Nanobody mutants against a DUF5348 domain-containing protein from Eubacteriales

Target sequence: MKQGTLFYDEKNKRYDFHYIDGNGGKRDYGGINCGEVFEFRLNEVWIPARVEMGIDRKWYLVGLPGLKLDGLEVRIE

Starting nanobody, numbered sequentially along the chain: QVQLQESGGGLVQAGGSLRLSCAASGNSISNYPSGWYRQAPGKERELVAGIDRAGVLKYADSVKGRFTISRDNAKNTVYLQMNSLKPEDTAVYYCAVFDLRGGNDGDFYEYWGQGTQVTVSS

A model of the two together, with the target as the first chain:
Amino acid sequence: MKQGTLFYDEKNKRYDFHYIDGNGGKRDYGGINCGEVFEFRLNEVWIPARVEMGIDRKWYLVGLPGLKLDGLEVRIE
Amino acid sequence: QVQLQESGGGLVQAGGSLRLSCAASGNSISNYPSGWYRQAPGKERELVAGIDRAGVLKYADSVKGRFTISRDNAKNTVYLQMNSLKPEDTAVYYCAVFDLRGGNDGDFYEYWGQGTQVTVSS
Repeated sequence: MKQGTLFYDEKNKRYDFHYIDGNGGKRDYGGINCGEVFEFRLNEVWIPARVEMGIDRKWYLVGLPGLKLDGLEVRIE
Repeated sequence: QVQLQESGGGLVQAGGSLRLSCAASGNSISNYPSGWYRQAPGKERELVAGIDRAGVLKYADSVKGRFTISRDNAKNTVYLQMNSLKPEDTAVYYCAVFDLRGGNDGDFYEYWGQGTQVTVSS
């Protein structure tokens, strides 16, 4: 389980998050990719959603297009 | 690498219609956000219409209700149907595809066509 908080990586033009690995080391996920499904913590509940980016260069969650991504709690197996 | 070739531009009278095509070679465009930008003389390039991996469509306010973007994955082609054309639609229209594949390098690639001129006379 990789879990962290979304931030925007200006260098790579995508959102990313840090997580603590099984040895206690801080790791980068390595940037989210279009089509990936993560769980996001919304209103105390973990909700699965696919991430996508449009030709306008804006990232969004499918089904939740107005949601601010920066600072969201995220996890993936 | 993706290479893009636009076609379908030309001269048309106001109120007329044109259909732009953007044929892609290389990778399948269904895996990427794609769409159309335009640039009029002395102006910055602006988004006209887009379609993404999820099939979500986006349009500039100035073209909503008049332009329709579509994608034919079998032909690896993106189309822009332009109806009710106005002189202010006069511009060079560019096809674009954005590649944000994951990986160790995290690279973001923008692929652009050469552009096709659309001129709408009053």

All structures and binding outcomes here were predicted from modelled interfaces, and none was measured.

1. When G102R, D105S and F108Y were introduced into CDR3 of the starting design, predicted binding improved. Tyr108 kept the phenylalanine's contacts with target Lys13 and Met53, and its hydroxyl allowed a new hydrogen bond to target Arg57. Arg102 lost the backbone hydrogen bond that glycine had made to target Asn33, while Ser105, like the aspartate before it, only grazed target Asn12. The tyrosine offered the most plausible explanation, although no swap was tested alone. This mutant became the current lead.

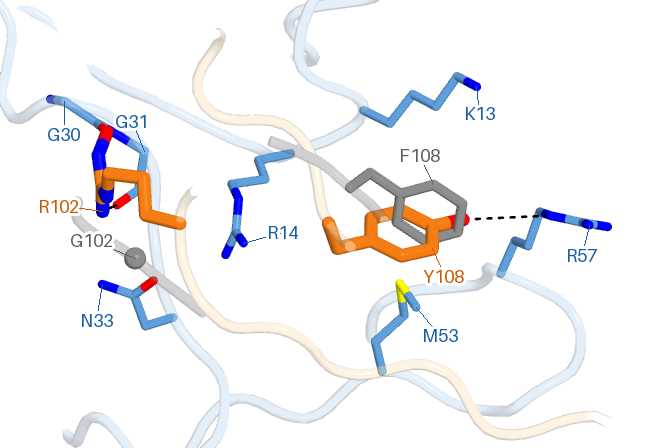
F108Y and G102R near target Lys13, Asn33, Met53 and Arg57, with old side chains in gray, new ones in orange and target residues in blue. Only one of the repeated predictions is pictured each time, with dashes for its possible hydrogen bonds; the text follows the consensus of the predictions, so the two can differ.

2. Following F98L in CDR3, predicted binding was reduced. Leucine reached the same target residues as phenylalanine: Met53, Ile55 and Arg57. Elsewhere, binder Arg102 gained a salt bridge to target Glu36, but framework Tyr37 lost its hydrogen bond to target Arg57. A broad aromatic ring may have covered the hydrophobic patch and the arginine side chain better than the smaller leucine could. The current lead kept Phe98.

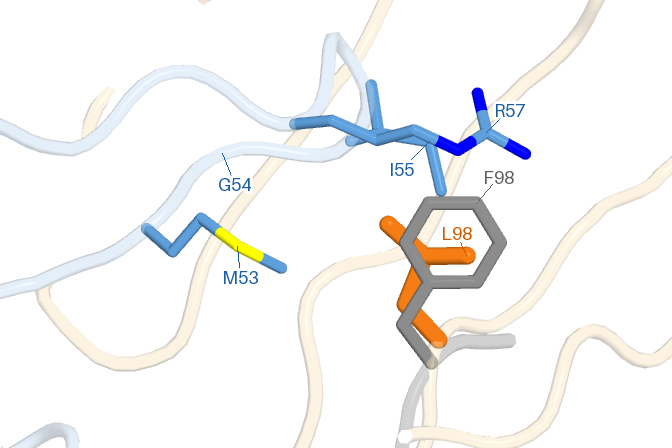
F98L beside target Met53, Ile55 and Arg57.

3. With G50N in CDR2 and R102E and G106F in CDR3, the binder was predicted to underperform the current lead. Asn50 settled against target Gly54 and Ile55 and hydrogen-bonded to the Ile55 backbone, which glycine had scarcely reached. Phe106 kept the backbone hydrogen bond to target Arg14 and added contacts with Asn12 and Gly30, while Glu102 found no lasting partner. However, binder Pro33 lost target Ile55 and binder Phe98 lost target Met53. The added bulk may have disturbed existing hydrophobic packing, and the swaps were dropped.

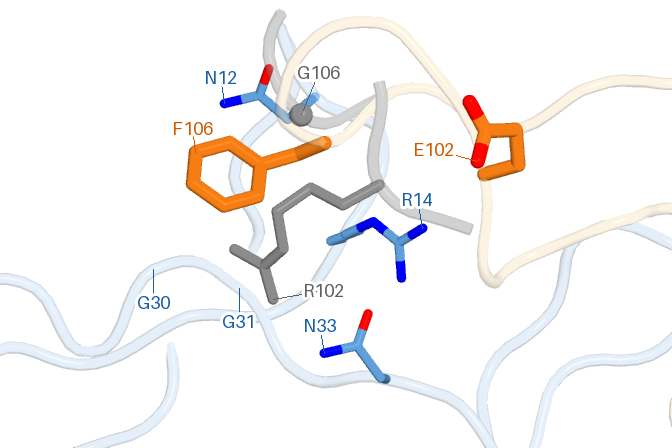
G106F and R102E near target Asn12, Arg14, Gly30 and Asn33.

4. A54H in CDR2 likely disfavored complex formation in the model. Alanine had sat at the fringe of target Arg50 and Tyr60, whereas histidine lay against target Glu52 and hydrogen-bonded to it. Its neighbors lost ground: binder Asp52 no longer rested on target Tyr60, nor binder Arg53 on target Cys34. The larger side chain probably shifted the loop, costing more than its new bond returned. Ala54 was retained.

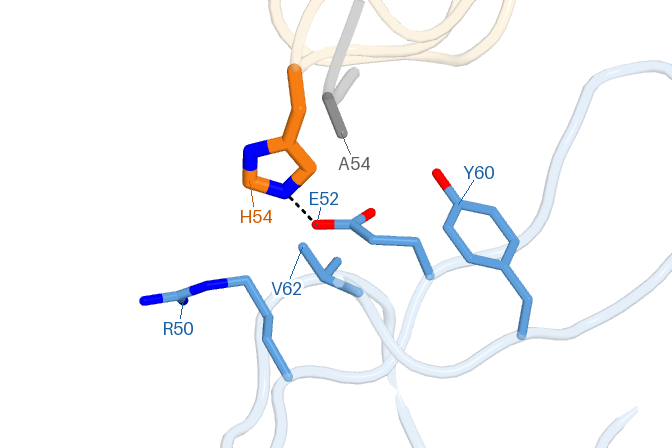
A54H among target Arg50, Glu52, Tyr60 and Val62.

5. When D52R was introduced into CDR2 of the current lead, predicted binding declined. Arginine still lay against target Tyr60 but lacked the aspartate's hydrogen bond to it, and binder Arg53 lost contact with target Cys34. A short carboxylate is a good acceptor for a tyrosine hydroxyl, and the long, positive side chain evidently could not take over that role. Asp52 stayed.

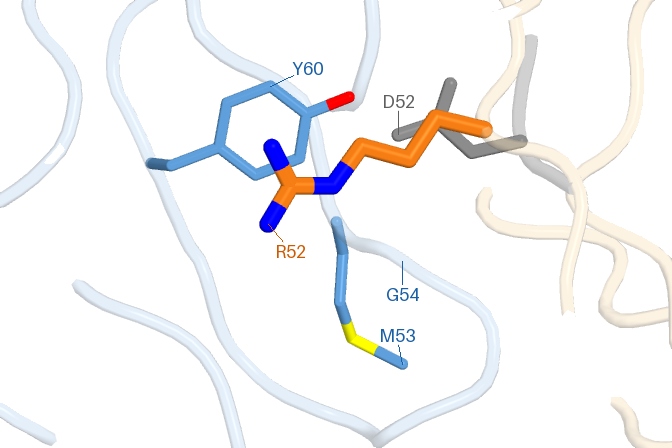
D52R near target Met53, Gly54 and Tyr60.

6. Following R53L in CDR2 together with L100D and G106T in CDR3, predicted binding was reduced. Leu53 gave up the arginine's salt bridge to target Glu52 and its contact with Cys34, although it also removed a positive charge from beside target Arg50. Asp100 formed a salt bridge with target Arg14, hydrogen-bonded to the Cys34 backbone and touched Trp59, but abandoned the leucine's contact with Met53. Thr106 lost the backbone hydrogen bond to target Arg14. The new polar bonds apparently did not cover these losses, and the current lead was unchanged.

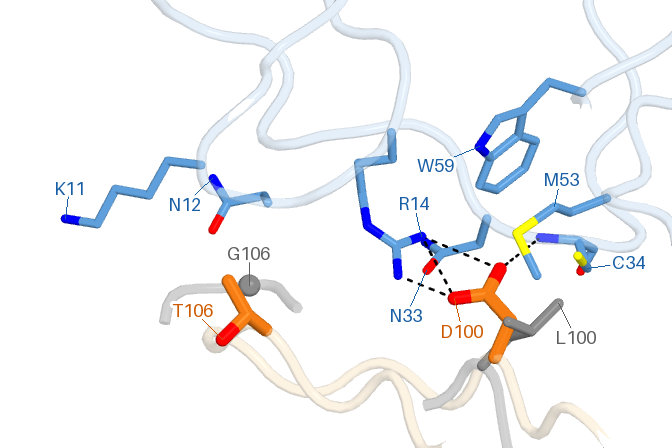
L100D and G106T near target Asn12, Arg14, Cys34, Met53 and Trp59.

7. With D52M and R53I in CDR2 and V97W in CDR3, the binder was predicted to fall far short of the current lead. Met52 left target Tyr60, losing the hydrogen bond, and lay against Gly54 and Ile55 instead. Ile53 touched target Glu52 but could not form a salt bridge, and Trp97 remained as peripheral to target Ile55 as valine had been. Binder Lys58 also came close to the like charge of the target's own Lys58. Stripping CDR2 of its polar pairings was a likely cause, though the bulky tryptophan could have contributed. The mutant was set aside.

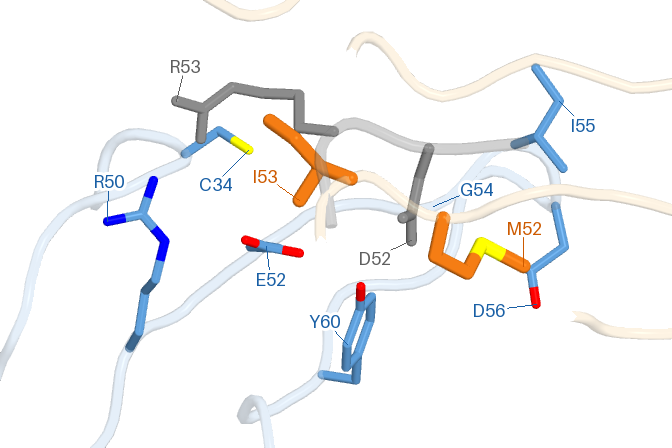
D52M and R53I near target Glu52, Gly54, Ile55 and Tyr60.

8. The combination of G35V in CDR1, D52R in CDR2 and G106P in CDR3 likely disfavored complex formation, and by a large predicted margin. The model could not place this binder reliably, so no new contacts could be read. Previously, Gly35 had just reached target Ile55, Asp52 had bonded to target Tyr60, and the Gly106 backbone had bonded to target Arg14. D52R had already been unfavorable alone, and replacing glycines with branched valine and rigid proline may have added crowding or backbone strain. None of these swaps was kept.

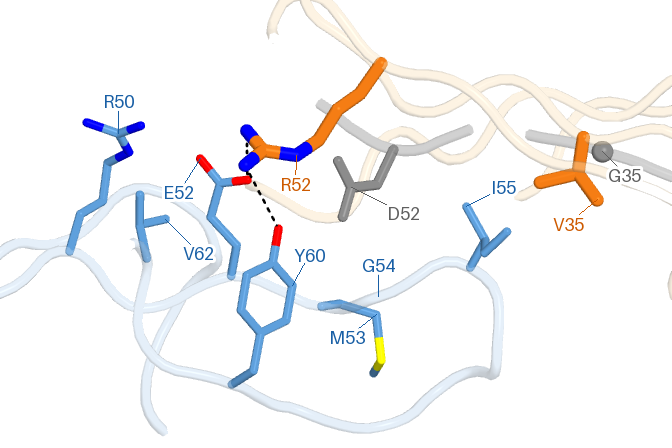
D52R and G35V with target Glu52, Gly54, Ile55 and Tyr60.

9. When G50K in CDR2 and L100I and D107Q in CDR3 were introduced, predicted binding declined. Lys50 reached across target Ile55 to form a salt bridge with Asp56. Ile100 kept the leucine's contacts with target Cys34 and Met53, and Gln107 gained a backbone hydrogen bond to target Arg14. Meanwhile, binder Pro33 lost target Ile55, and the framework lost its Tyr37 bond to target Arg57 and its Leu47 contact with target Asp56. Pro33 had been similarly displaced in the mutant carrying G50N, hinting that position 50 had little spare room. The current lead stood.

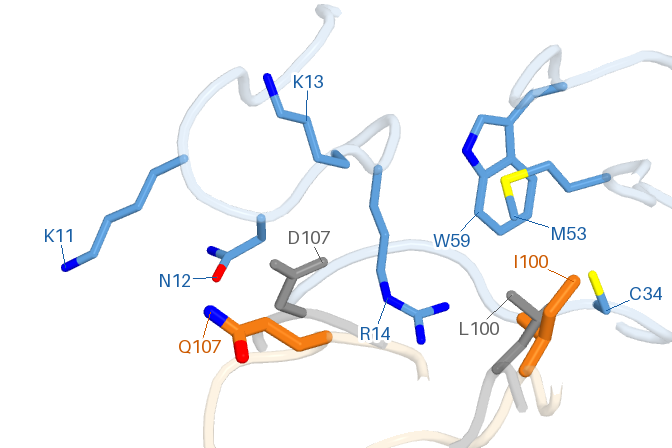
L100I and D107Q near target Lys13, Arg14, Cys34 and Met53.

10. Following E110Q in CDR3, predicted binding was reduced. Glutamate had formed a salt bridge with target Arg57, whereas the similarly sized but neutral glutamine made only faint contact. Hydrogen bonds from binder Tyr37 to target Arg57 and from the binder's Gly106 backbone to target Arg14 also disappeared. Because the swap changed charge with little change in shape, it suggested that the negative charge itself mattered. Glu110 was retained.

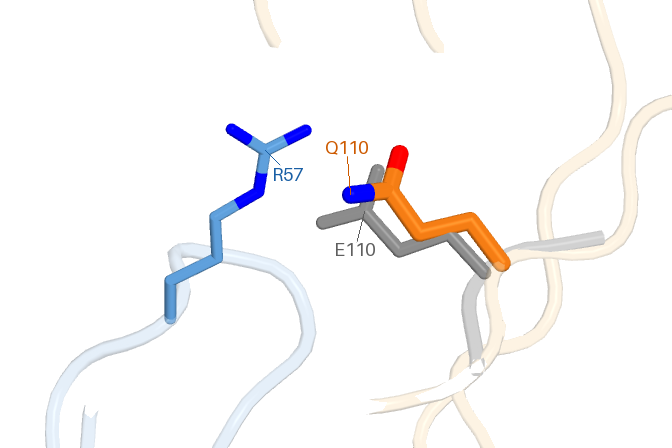
E110Q opposite target Arg57.

11. With S34A in CDR1, the binder was predicted to roughly match the current lead. Both serine and alanine only brushed target Ile55, so the hydroxyl seemed to add little to the interface. The binder's Gly106 backbone lost its hydrogen bond to target Arg14 without an evident penalty. The swap was not carried forward.

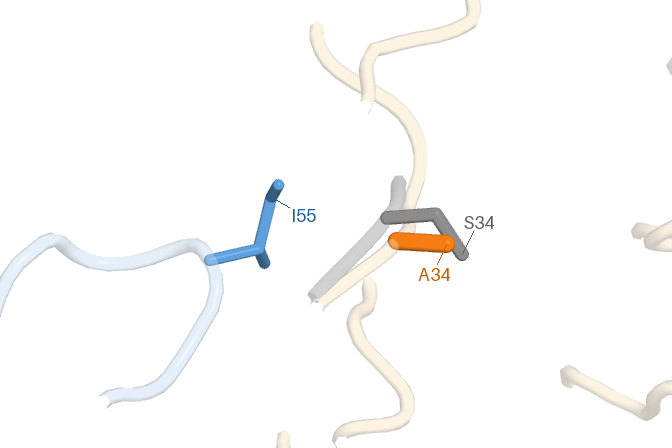
S34A near target Ile55.

12. A54W in CDR2, combined with F98G and L100F in CDR3, likely disfavored complex formation in the model. Gly98 vacated the patch of target Met53, Ile55 and Arg57, and Phe100 moved onto it, leaving target Cys34. Trp54 spread over target Arg50, Glu52 and Val62 and hydrogen-bonded to Glu52. As with histidine at that position, binder Asp52 lost its packing against target Tyr60 and binder Arg53 lost target Cys34. The repeated pattern suggested that bulk at position 54 unsettled CDR2, although removing the Phe98 ring may have cost as much. The swaps were discarded.

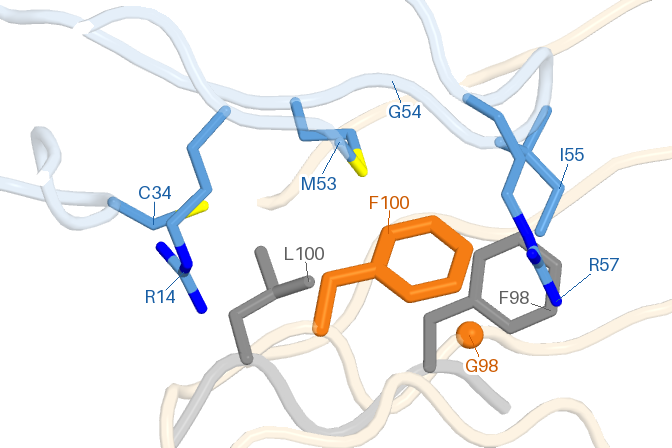
L100F and F98G near target Cys34, Met53, Ile55 and Arg57.

13. When P33I was introduced into CDR1, predicted binding improved. Proline had touched target Gly54 and Ile55, and isoleucine extended that coverage to Met53. Binder Leu47 and Lys58 also closed in on target Ile55. Framework Tyr37 lost its hydrogen bonds to the target's Ile55 backbone and Arg57, so those bonds appeared dispensable here. The branched aliphatic side chain probably fitted this hydrophobic stretch well enough to outweigh them. This mutant became the current lead.

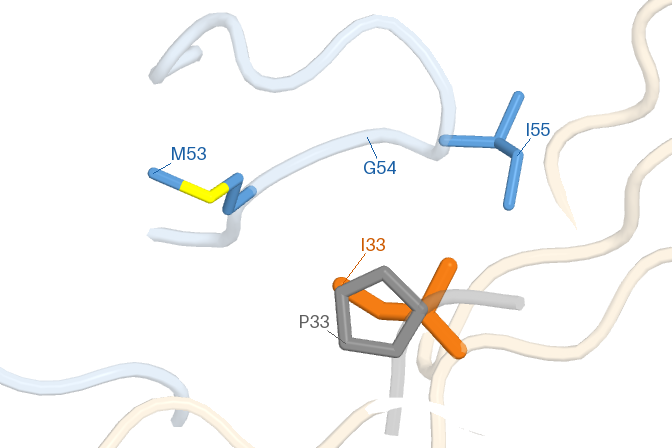
P33I against target Met53, Gly54 and Ile55.

14. Following I33W at the same position, predicted binding was sharply reduced. Tryptophan kept target Met53 and Ile55, exchanged Gly54 for Cys34 and hydrogen-bonded to the Met53 backbone. Around it, binder Leu47 came away from target Ile55, binder Asp52 lost its packing against target Tyr60, and binder Arg53 lost target Cys34. The indole was probably too large for the site and wedged neighboring contacts apart. Ile33 stayed.

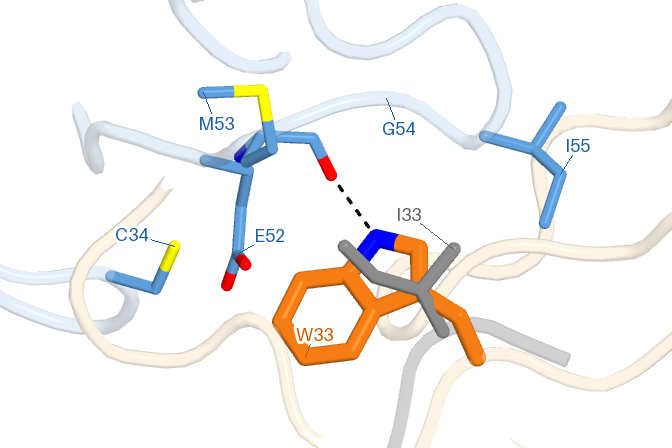
I33W near target Cys34, Met53, Gly54 and Ile55.

15. With L100W, R102D and S105T in CDR3, the binder was predicted to outbind the current lead. Trp100 kept the contacts that leucine had been making with target Arg14, Met53 and Trp59 and extended them to Lys13 and Cys34. Its backbone also hydrogen-bonded to Arg14 and to the Cys34 backbone. Asp102 had a weaker hold on target Asn33 than arginine, and Thr105 lost the serine's backbone bond to target Arg14. The tryptophan, nestled among hydrophobic groups and the long stems of basic side chains, was the likeliest contributor, though it was not tested alone. All the swaps entered the current lead.

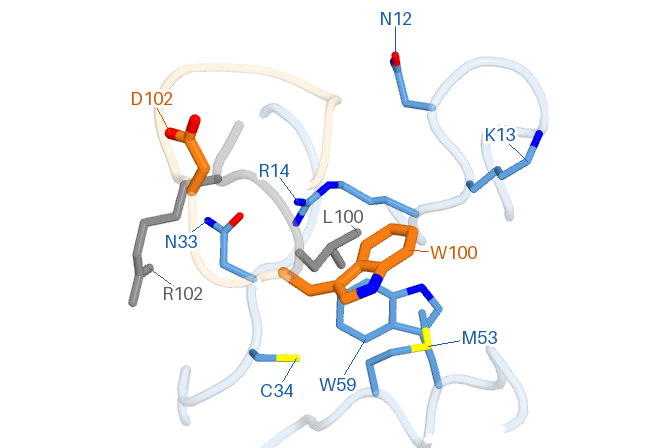
L100W and R102D among target Lys13, Arg14, Asn33, Cys34, Met53 and Trp59.

16. T105Y in CDR3 likely left complex formation about the same in the model. Threonine had made no persistent contact, whereas tyrosine rested against target Asn12 and Gly30. Covering this polar, seemingly peripheral surface brought no clear benefit, so Thr105 was kept.

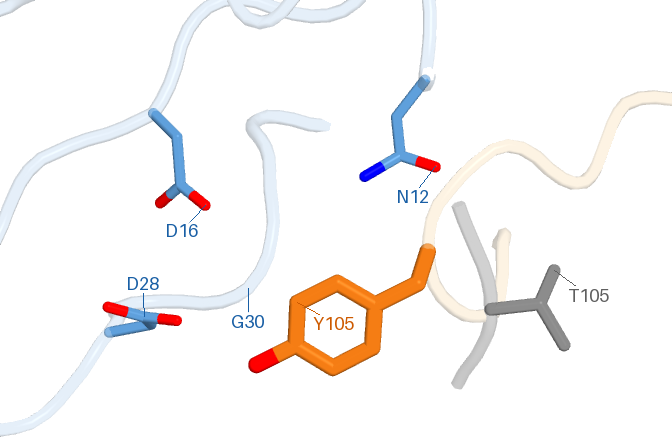
T105Y near target Asn12 and Gly30.

The best design overall was mutant 15, which differed from the start by P33I, L100W, G102D, D105T and F108Y. Its interface was modelled with confidence, and its predicted binding was far better than that of the starting nanobody.

Final sequence: QVQLQESGGGLVQAGGSLRLSCAASGNSISNYISGWYRQAPGKERELVAGIDRAGVLKYADSVKGRFTISRDNAKNTVYLQMNSLKPEDTAVYYCAVFDWRDGNTGDYYEYWGQGTQVTVSS

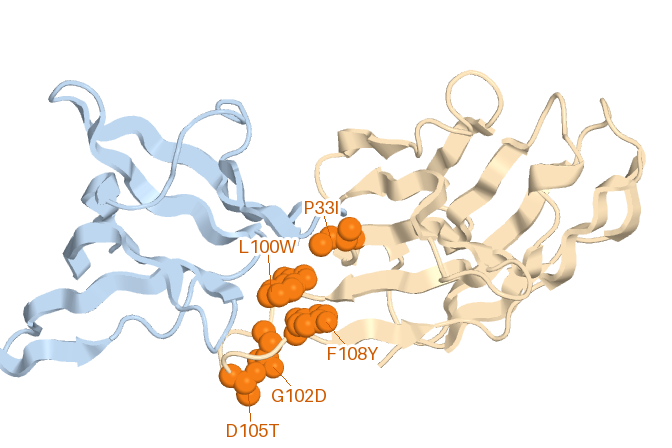
The whole final complex, with the target in pale blue, the binder in pale orange and side chains that differ from the start as orange spheres.

The predictions favored a binder that covered the target's hydrophobic Met53 and Ile55 with well-fitted side chains. Binder position 33 suited isoleucine over proline or tryptophan, and position 98 suited phenylalanine over leucine, with Leu47 and Lys58 completing the contacts around target Ile55. Position 100 accommodated a large aromatic tryptophan spanning target Lys13, Arg14, Cys34, Met53 and Trp59, although its benefit was seen only in combination.

Around this center, the models favored matched polar partners: binder Asp52 for target Tyr60, binder Arg53 for target Glu52, and the negative Glu110 with the hydroxyl-bearing Tyr108 for target Arg57. Binder positions 34 and 105 tolerated the single swaps tried, and position 102 showed no clear charge preference. The predictions argued against removing those polar partners, against bulk at binder position 54 and, less certainly, against replacing the glycines at 35, 50 and 106. A new hydrogen bond or salt bridge was generally not enough when it came at the expense of existing packing.